Designing a minibinder against a PilT domain-containing protein

The target is a PilT domain-containing protein from Gammaproteobacteria.

Target sequence: MELLDDPTSEIYFSLASLWEIAIKSSLGKPDFDIDVEALEQGLIQVGCRMLAIELPHILKQAQYPFIHRDPFDRLLMAQAEVENVFFMTADTMILKYQKPYIIDVRSYKN

Starting minibinder: QEEEEEVEAFLESLAGDREFFRVLYRLFARKQFMIRASESPEEARERARAIFNRLERIANARSREEMREEFRKFVRAIRRRRQ

The predicted pose of the binder on its target:
């Protein structure tokens, strides 16, 4: 079960991401026809852990310049910063912030 | 052995497993996964790439059997990263 004091990284997903997916699903967006509760349970079952939304995350995102106005993206960046984790993305708008904790996964597609 | 049975049970519990994997791929590719900072930036990039590649293989699988096999590899990679 848990690997105590293991230096191996853990994979997280944010409650904010599930919230965004639930909105897109309720709006009928293509490719988002999914049971969000089942998605959350599946992510946990494969070994990912959920990051809940906490007040420090909310306060941190409010400090960012408005380069990217998507509130979910700003919150995800704030969570990664506050929790001291790397944030994996191919999203070019997020990458424009050039934060050292943001990992550009596009560079490995060559 | 018991891990593989767990994965099979999980796969059966996922009605419409193709859509689950498509959304999972979009989550990863669009900014939805984080790795604890105990790794160097280089190791974090390598692990992120490996996870992305496995999700891409799942999303692009040509058959249900291929998709299930790639998913098993993905679960093993998530749970046993330090191998």
């Amino acid at each position: 079960m848990e690997l105590l004091d293991d230096p191996t990284s853990e994979i997280y997903f944010s409650l904010a991401s599930l919230w965004e997916i639930a909105i897109k699903s309720s709006l009928g967006k293509p490719d988002f026809d999914i049971d969000v509760e089942a998605l959350e349970q599946g992510l946990i079952q494969v070994g990912c852990r959920m990051l809940a939304i906490e007040l420090p995350h909310i306060l941190k995102q409010a400090q960012y310049p408005f380069i990217h106005r998507d509130p979910f993206d700003r919150l995800l960046m704030a969570q990664a910063e506050v929790e001291n984790v790397f944030f994996m993305t191919a999203d070019t708008m997020i990458l424009k912030y050039q934060k050292p904790y943001i990992i550009d996964v596009r560079s490995y597609k060559n | 052995q018991e891990e593989e049975e767990e994965v099979e049970a999980f796969l059966e519990s996922l009605a419409g497993d193709r859509e689950f994997f498509r959304v999972l791929y979009r989550l990863f590719a669009r900014k939805q996964f984080m790795i604890r900072a105990s790794e160097s930036p280089e190791e974090a990039r390598e692990r992120a790439r490996a996870i992305f590649n496995r999700l891409e293989r799942i999303a692009n699988a040509r058959s249900r059997e291929e998709m299930r096999e790639e998913f098993r590899k993905f679960v093993r990679a998530i749970r046993r990263r330090r191998q």

Every structure and binding outcome described here is a computed prediction, not a measurement.

The first variant carries K31Y and M34Q, and the modelled interaction stays about the same. The binder's Lys31 forms salt bridges with the target's Asp73 and Asp91, whereas tyrosine hydrogen-bonds to the target's Glu20 and Lys24. Gln34 keeps the backbone hydrogen bond to the target's Tyr12 but loses methionine's packing against Leu51 and Leu76. Gains and losses may cancel, and the starting design remains the parent sequence.

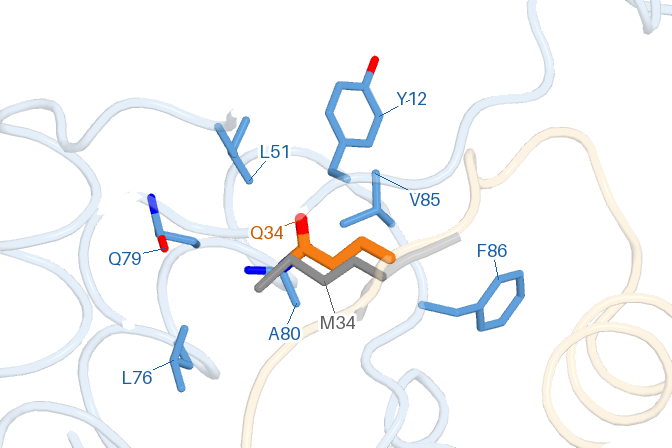
M34Q beside target residues including Tyr12, Leu51 and Leu76, with the old side chain in gray, the new one in orange and the target's residues in blue. Throughout, dashed lines are the polar contacts of just the one model drawn; some don't hold up in repeat predictions, and the text doesn't count them.

Pairing K31Y with R49F leaves the modelled interaction essentially level. This time the binder's Tyr31 rests against the target's Thr89, while Phe49 adds the target's Val105 to arginine's contact with Tyr108. The salt bridges have again gone without a net cost, so they seem dispensable. Neither substitution is kept.

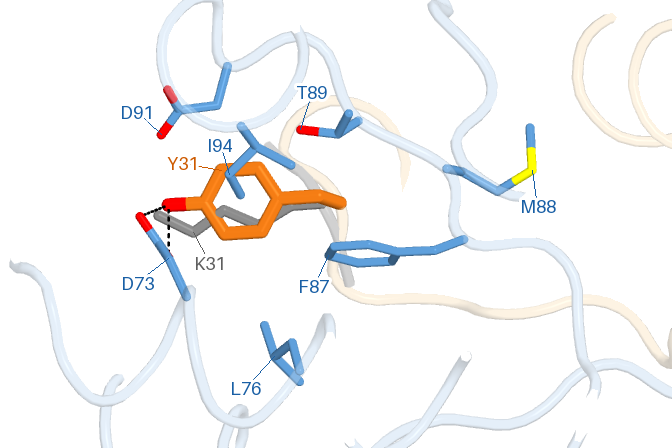
K31Y with the target's Asp73, Thr89 and Asp91.

With A44H and R47V, the modelled interaction gets weaker. In the parent sequence, these third-helix positions face the target: Ala44 sits against its Phe86, and Arg47 hydrogen-bonds to its Ser9 and leans on Ile11. Histidine may be too bulky, and valine cannot make that side-chain bond, but the variant has no reliable docking position to confirm either idea. It is dropped.

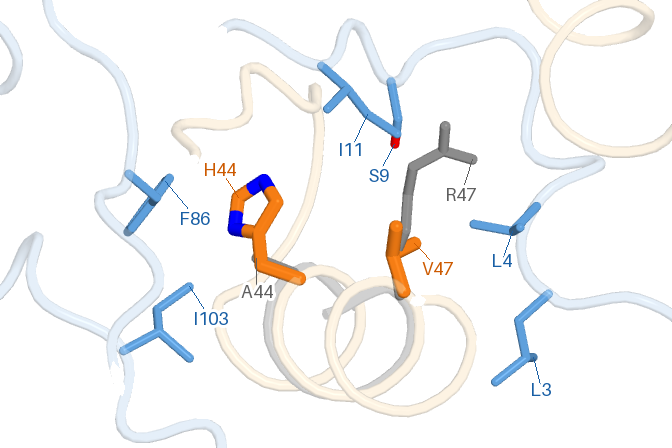
R47V and A44H near the target's Ser9, Ile11 and Phe86.

F20W and Q32Y make no appreciable difference to the modelled interaction. The binder's Trp20 retains phenylalanine's contacts with the target's Leu39 and Gly42 but loses Ile34. Tyr32 trades glutamine's hydrogen bond to the target's Ser17 for one to Glu20, and also reaches Leu76. The larger rings rearrange contacts without net benefit, and the parent sequence stands.

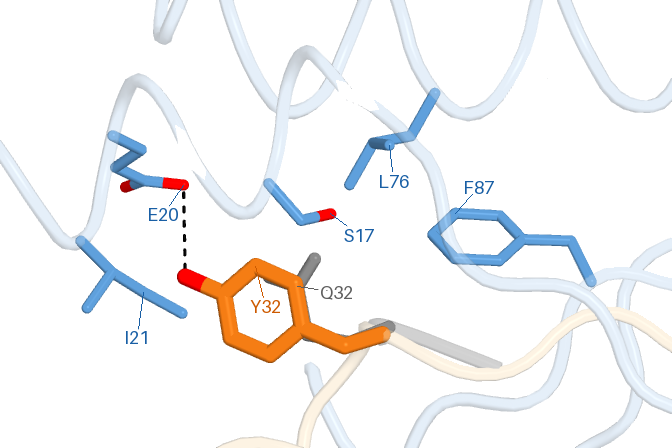
Q32Y with the target's Ser17, Glu20 and Leu76.

The next variant combines M34G, I35L and R49G, and the modelled interaction holds steady. The binder's Gly34 gives up methionine's hydrophobic packing yet preserves the backbone bond to the target's Tyr12. Leu35 still pairs with the target's Phe86, while Gly49 only grazes Tyr108. Backbone pairing may matter more here than the methionine side chain. Nothing is carried forward.

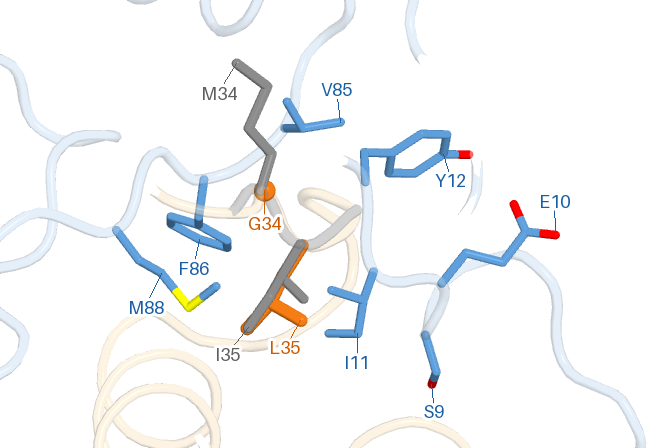
M34G and I35L alongside the target's Ile11, Tyr12, Phe86 and Met88.

R26L, E42R and A44E weaken the modelled interaction, and the parent sequence is retained. Leucine cannot reproduce the salt bridge from the binder's Arg26 to the target's Asp31, while position 42 has no stable contact to lose. Glu44 introduces a charge where alanine meets the target's Phe86. Both variants that enlarge Ala44 fare worse, suggesting limited room, although neither isolates it and this one's placement is also uncertain.

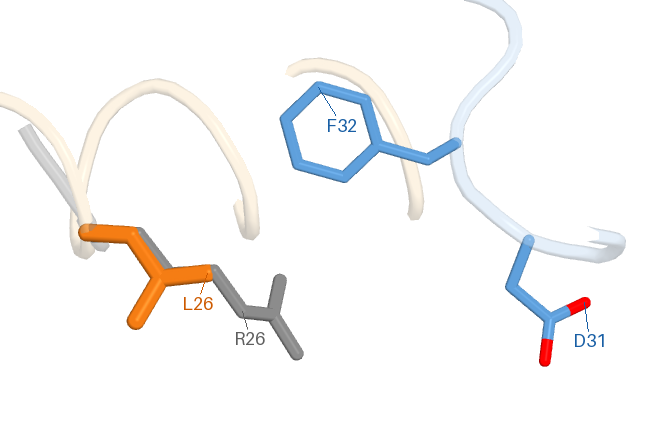
R26L next to the target's Asp31 and Phe32.

After I35L and R82P, the modelled interaction is much as before. The binder's Leu35 maintains the backbone bond to the target's Phe86 and the packing on Ile11, though it lets go of Met88. Position 82, near the binder's end, only brushes the target as either residue. Both substitutions appear tolerated, but they are not adopted.

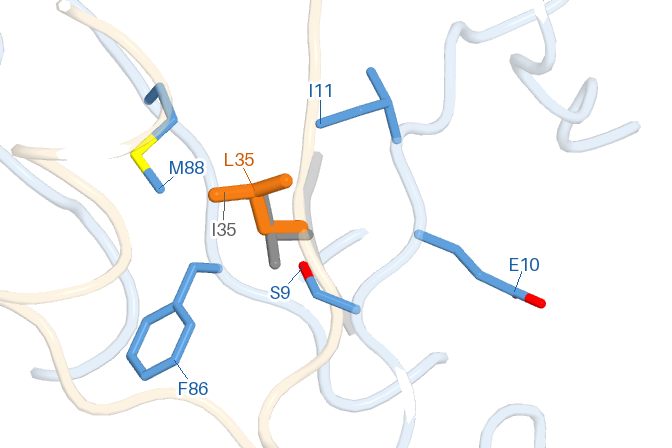
I35L among the target's Ile11, Phe86 and Met88.

When I35L, R36Y and R49G come together, the modelled interaction gets stronger. The binder's Arg36 had a salt bridge to the target's Glu10 and a hydrogen bond to Tyr12; tyrosine instead lies against Phe86. Leu35 and Gly49 touch the target only lightly. The whole binder shifts, releasing the backbone bonds from its Phe33 and Met34, while its Arg30 gains a salt bridge with the target's Asp31. R36Y is the only substitution not already seen in a neutral variant, so it may drive the move, but it is never tested alone. This variant becomes the parent sequence.

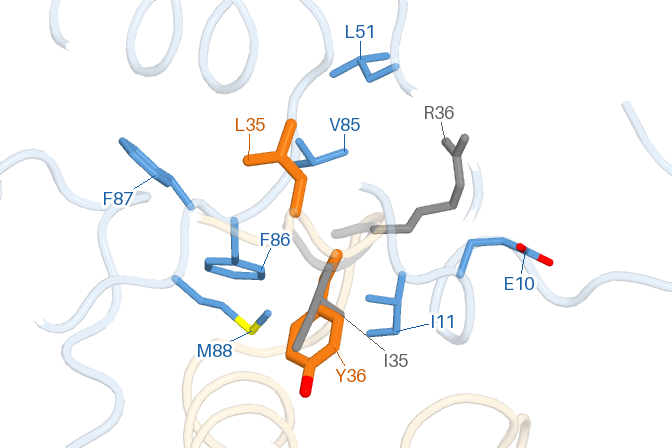
R36Y and I35L with the target's Glu10, Ile11, Phe86 and Met88.

L27S and M34E make the modelled interaction much weaker. The binder's Leu27 packs against the target's Ile21, which the small, polar serine scarcely reaches. Glu34 meets the target's Phe87 but brings its negative charge close to Asp91. Position 34 accepted glutamine and glycine in the earlier pose, so charge repulsion, lost packing at position 27, or both could be responsible. The variant is discarded.

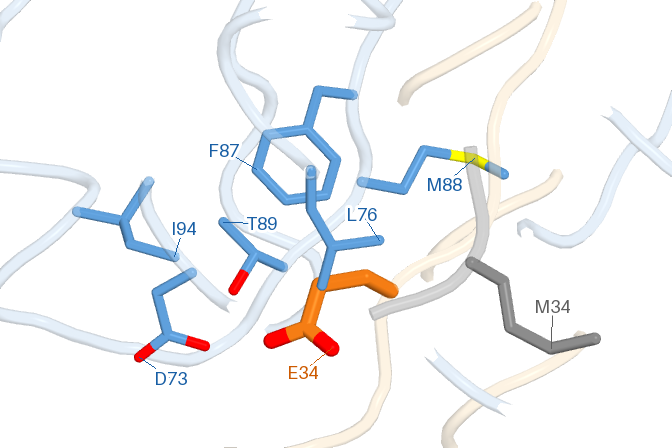
M34E near the target's Asp73, Phe87 and Thr89, with the old binder overlaid on the new pose.

Introducing F10W and Q32L gives a weaker modelled interaction. The binder's Trp10 adds the target's Gly42 to phenylalanine's contacts with Gln45 and Val46, and Leu32 finds the target's Phe13 where glutamine made only glancing contact. However, the binder moves: its Phe20 and Leu24 leave the target's Gly42 and Leu43, and its Arg30 approaches the similarly charged Lys24. These costs may outweigh the local gains, and the parent sequence stays.

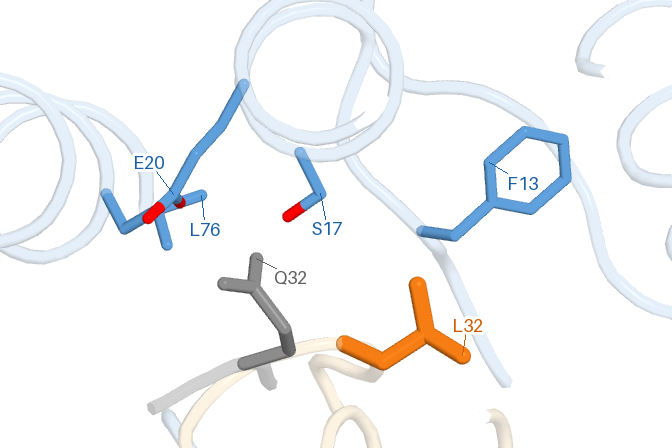
Q32L with the target's Phe13, Ser17 and Glu20.

The modelled interaction also weakens with F33Y and E39M, which are not kept. The binder's position 33 exchanges faint contacts with the target's Phe13 and Ser17 for equally faint ones with Phe87 and Met88. Met39 packs on the target's Glu10, where glutamate made no firm contact, and the binder's Arg47 slips off Ile11. These small changes do not clearly explain the result.

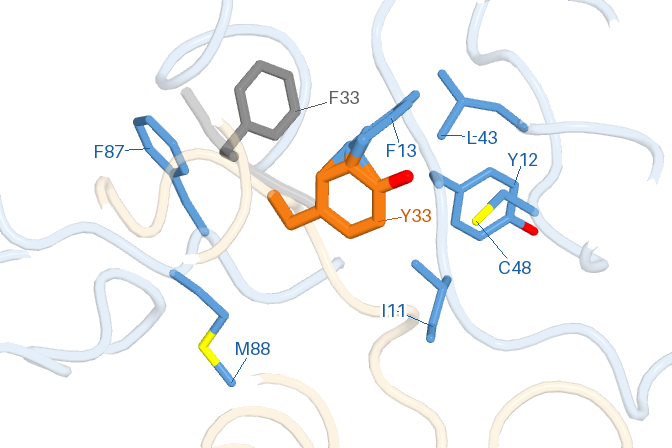
F33Y amid the target's Phe13, Phe87 and Met88.

S38R and I78V strengthen the modelled interaction. Ser38, in the binder's strand, hardly reaches the target's Val85. Arginine packs against it, hydrogen-bonds to the backbone of Glu83 and pairs its own backbone with Glu10. In the binder's fourth helix, the smaller Val78 holds the target's Ile11 and Gly47 but loses Cys48. A better-anchored strand is a plausible explanation, though the substitutions are not separated. Both enter the parent sequence.

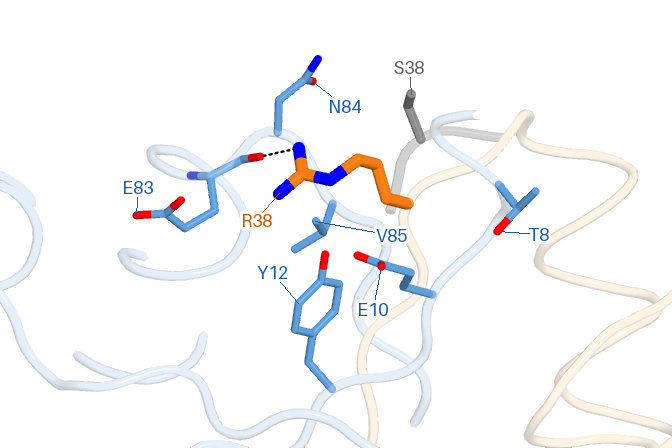
S38R with the target's Glu10, Glu83 and Val85.

With F28Y, P41L and R82P, the modelled interaction grows stronger. The binder's Leu41 keeps proline's contact with the target's Phe86 and extends to Ile103, a good match for a nonpolar side chain. Tyr28 and Pro82 make little or no contact. Elsewhere, the binder's Arg38 and Arg45 gain hydrogen bonds to the target's Tyr12 and Tyr108, respectively. The credit cannot be divided, and all three substitutions are carried forward.

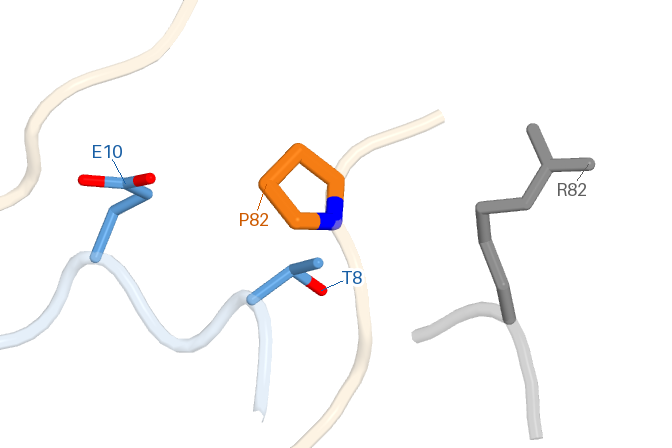
R82P near the target's Thr8 and Glu10, with the old binder superimposed on the new pose.

D17A and E39A yield a stronger modelled interaction and become part of the parent sequence. The binder's position 17 has no lasting target contact before or after, and position 39 stays peripheral. Removing a glutamate near the target's Glu10 might ease repulsion, but methionine also removed that charge in a weaker variant, so the contacts leave the gain largely unexplained. Elsewhere, the binder's Phe20 regains the target's Leu43.

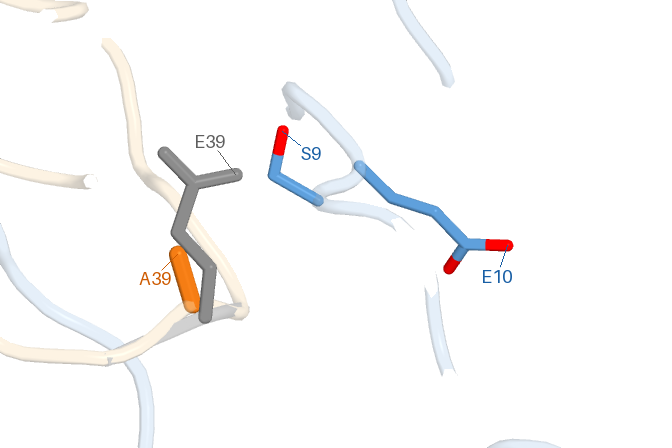
E39A beside the target's Ser9 and Glu10.

For Q32D, F33L and R76S, the modelled interaction gets weaker. The binder's Asp32 swaps glutamine's packing on the target's Phe32 for a salt bridge with Lys24. Leu33 loses phenylalanine's light touch on the target's Leu43, and position 76 has no steady contact either way. The binder's Asn53 also loses its hydrogen bond to the backbone of the target's Tyr108. An exposed salt bridge may not repay these losses, and the variant is set aside.

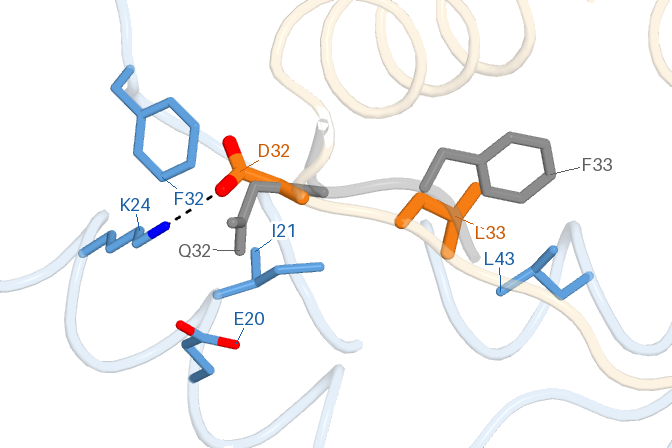
Q32D and F33L with the target's Lys24, Phe32 and Leu43.

E2T, E3V and K31G leave the modelled interaction about where it was. The binder's positions 2 and 3 do not engage the target. Gly31 sheds most of lysine's packing on the target's Ala90 and Asp91, but also removes a positive charge near Arg106, so the effects may offset each other. The parent sequence is unchanged.

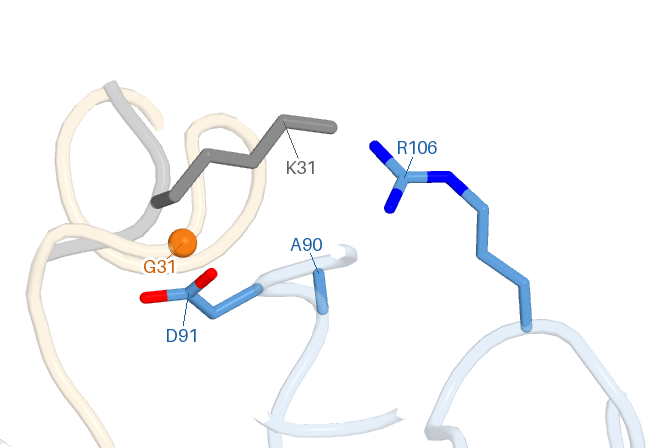
K31G with the target's Ala90, Asp91 and Arg106.

Under R45F, R54K and R79F, the modelled interaction becomes far weaker. The binder's Phe45 packs on the target's Ile103 and Tyr108 but cannot form arginine's hydrogen bond to the latter. Phe79 still touches the target's Val46, yet forfeits arginine's bonds to the backbone of Gln45 and Val46. Position 54 stays out of contact. The lost hydrogen bonds are a likely cause, and the variant is rejected.

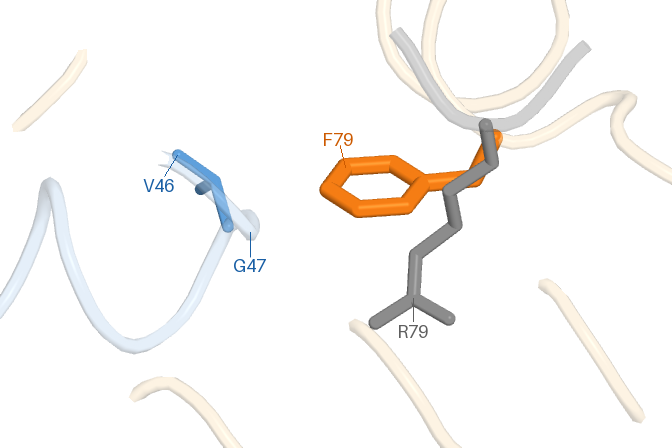
R79F at the target's Val46 and Gly47, with the old binder placed on the new pose.

The best design overall is the parent sequence established by D17A and E39A, which also carries F28Y, I35L, R36Y, S38R, P41L, R49G, I78V and R82P. Its interface is confidently predicted, and its modelled interaction is far stronger than that of the starting design.

Final minibinder: QEEEEEVEAFLESLAGAREFFRVLYRLYARKQFMLYARASLEEARERAGAIFNRLERIANARSREEMREEFRKFVRAVRRRPQ

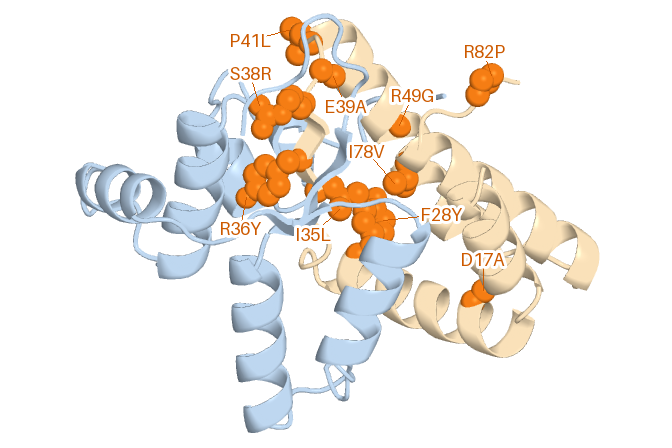
The whole final complex, with the target in pale blue, the binder in pale orange and side chains that differ from the start as orange spheres.

The predictions favor a binder strand that pairs with the target's backbone on both sides. The binder's Leu35 and Ala37 bond to the target's Met88 and Phe86, while Tyr36 and Arg38 bond to its Tyr12 and Glu10. This repeats the starting pattern, shifted two residues along the binder. Tyrosine suits position 36, filling the site by the target's Leu51, Ala80, Val85 and Phe87 that Met34 originally held. Arginine at 38 has the reach to hydrogen-bond to the target's Tyr12 and Glu83.

Around that strand, the predictions favor nonpolar binder side chains: Phe20 against the target's Leu43 and Val46, Leu27 against Ile21 and Leu39, Leu41 and a small Ala44 against Phe86, and Val78 against Ile11. They also favor binder arginines at the edges, with Arg30 meeting the target's Asp31, Arg45 its Tyr108, Arg47 its Ser9, and Arg79 the backbone of its Gln45 and Val46. Binder position 31 appears permissive.

The substitutions to avoid, each seen only in combination, are serine at binder position 27, an acid at 34 near the target's Asp91, larger residues at 44, replacements for Phe33, and hydrophobic residues in place of the hydrogen-bonding arginines at 45, 47 and 79.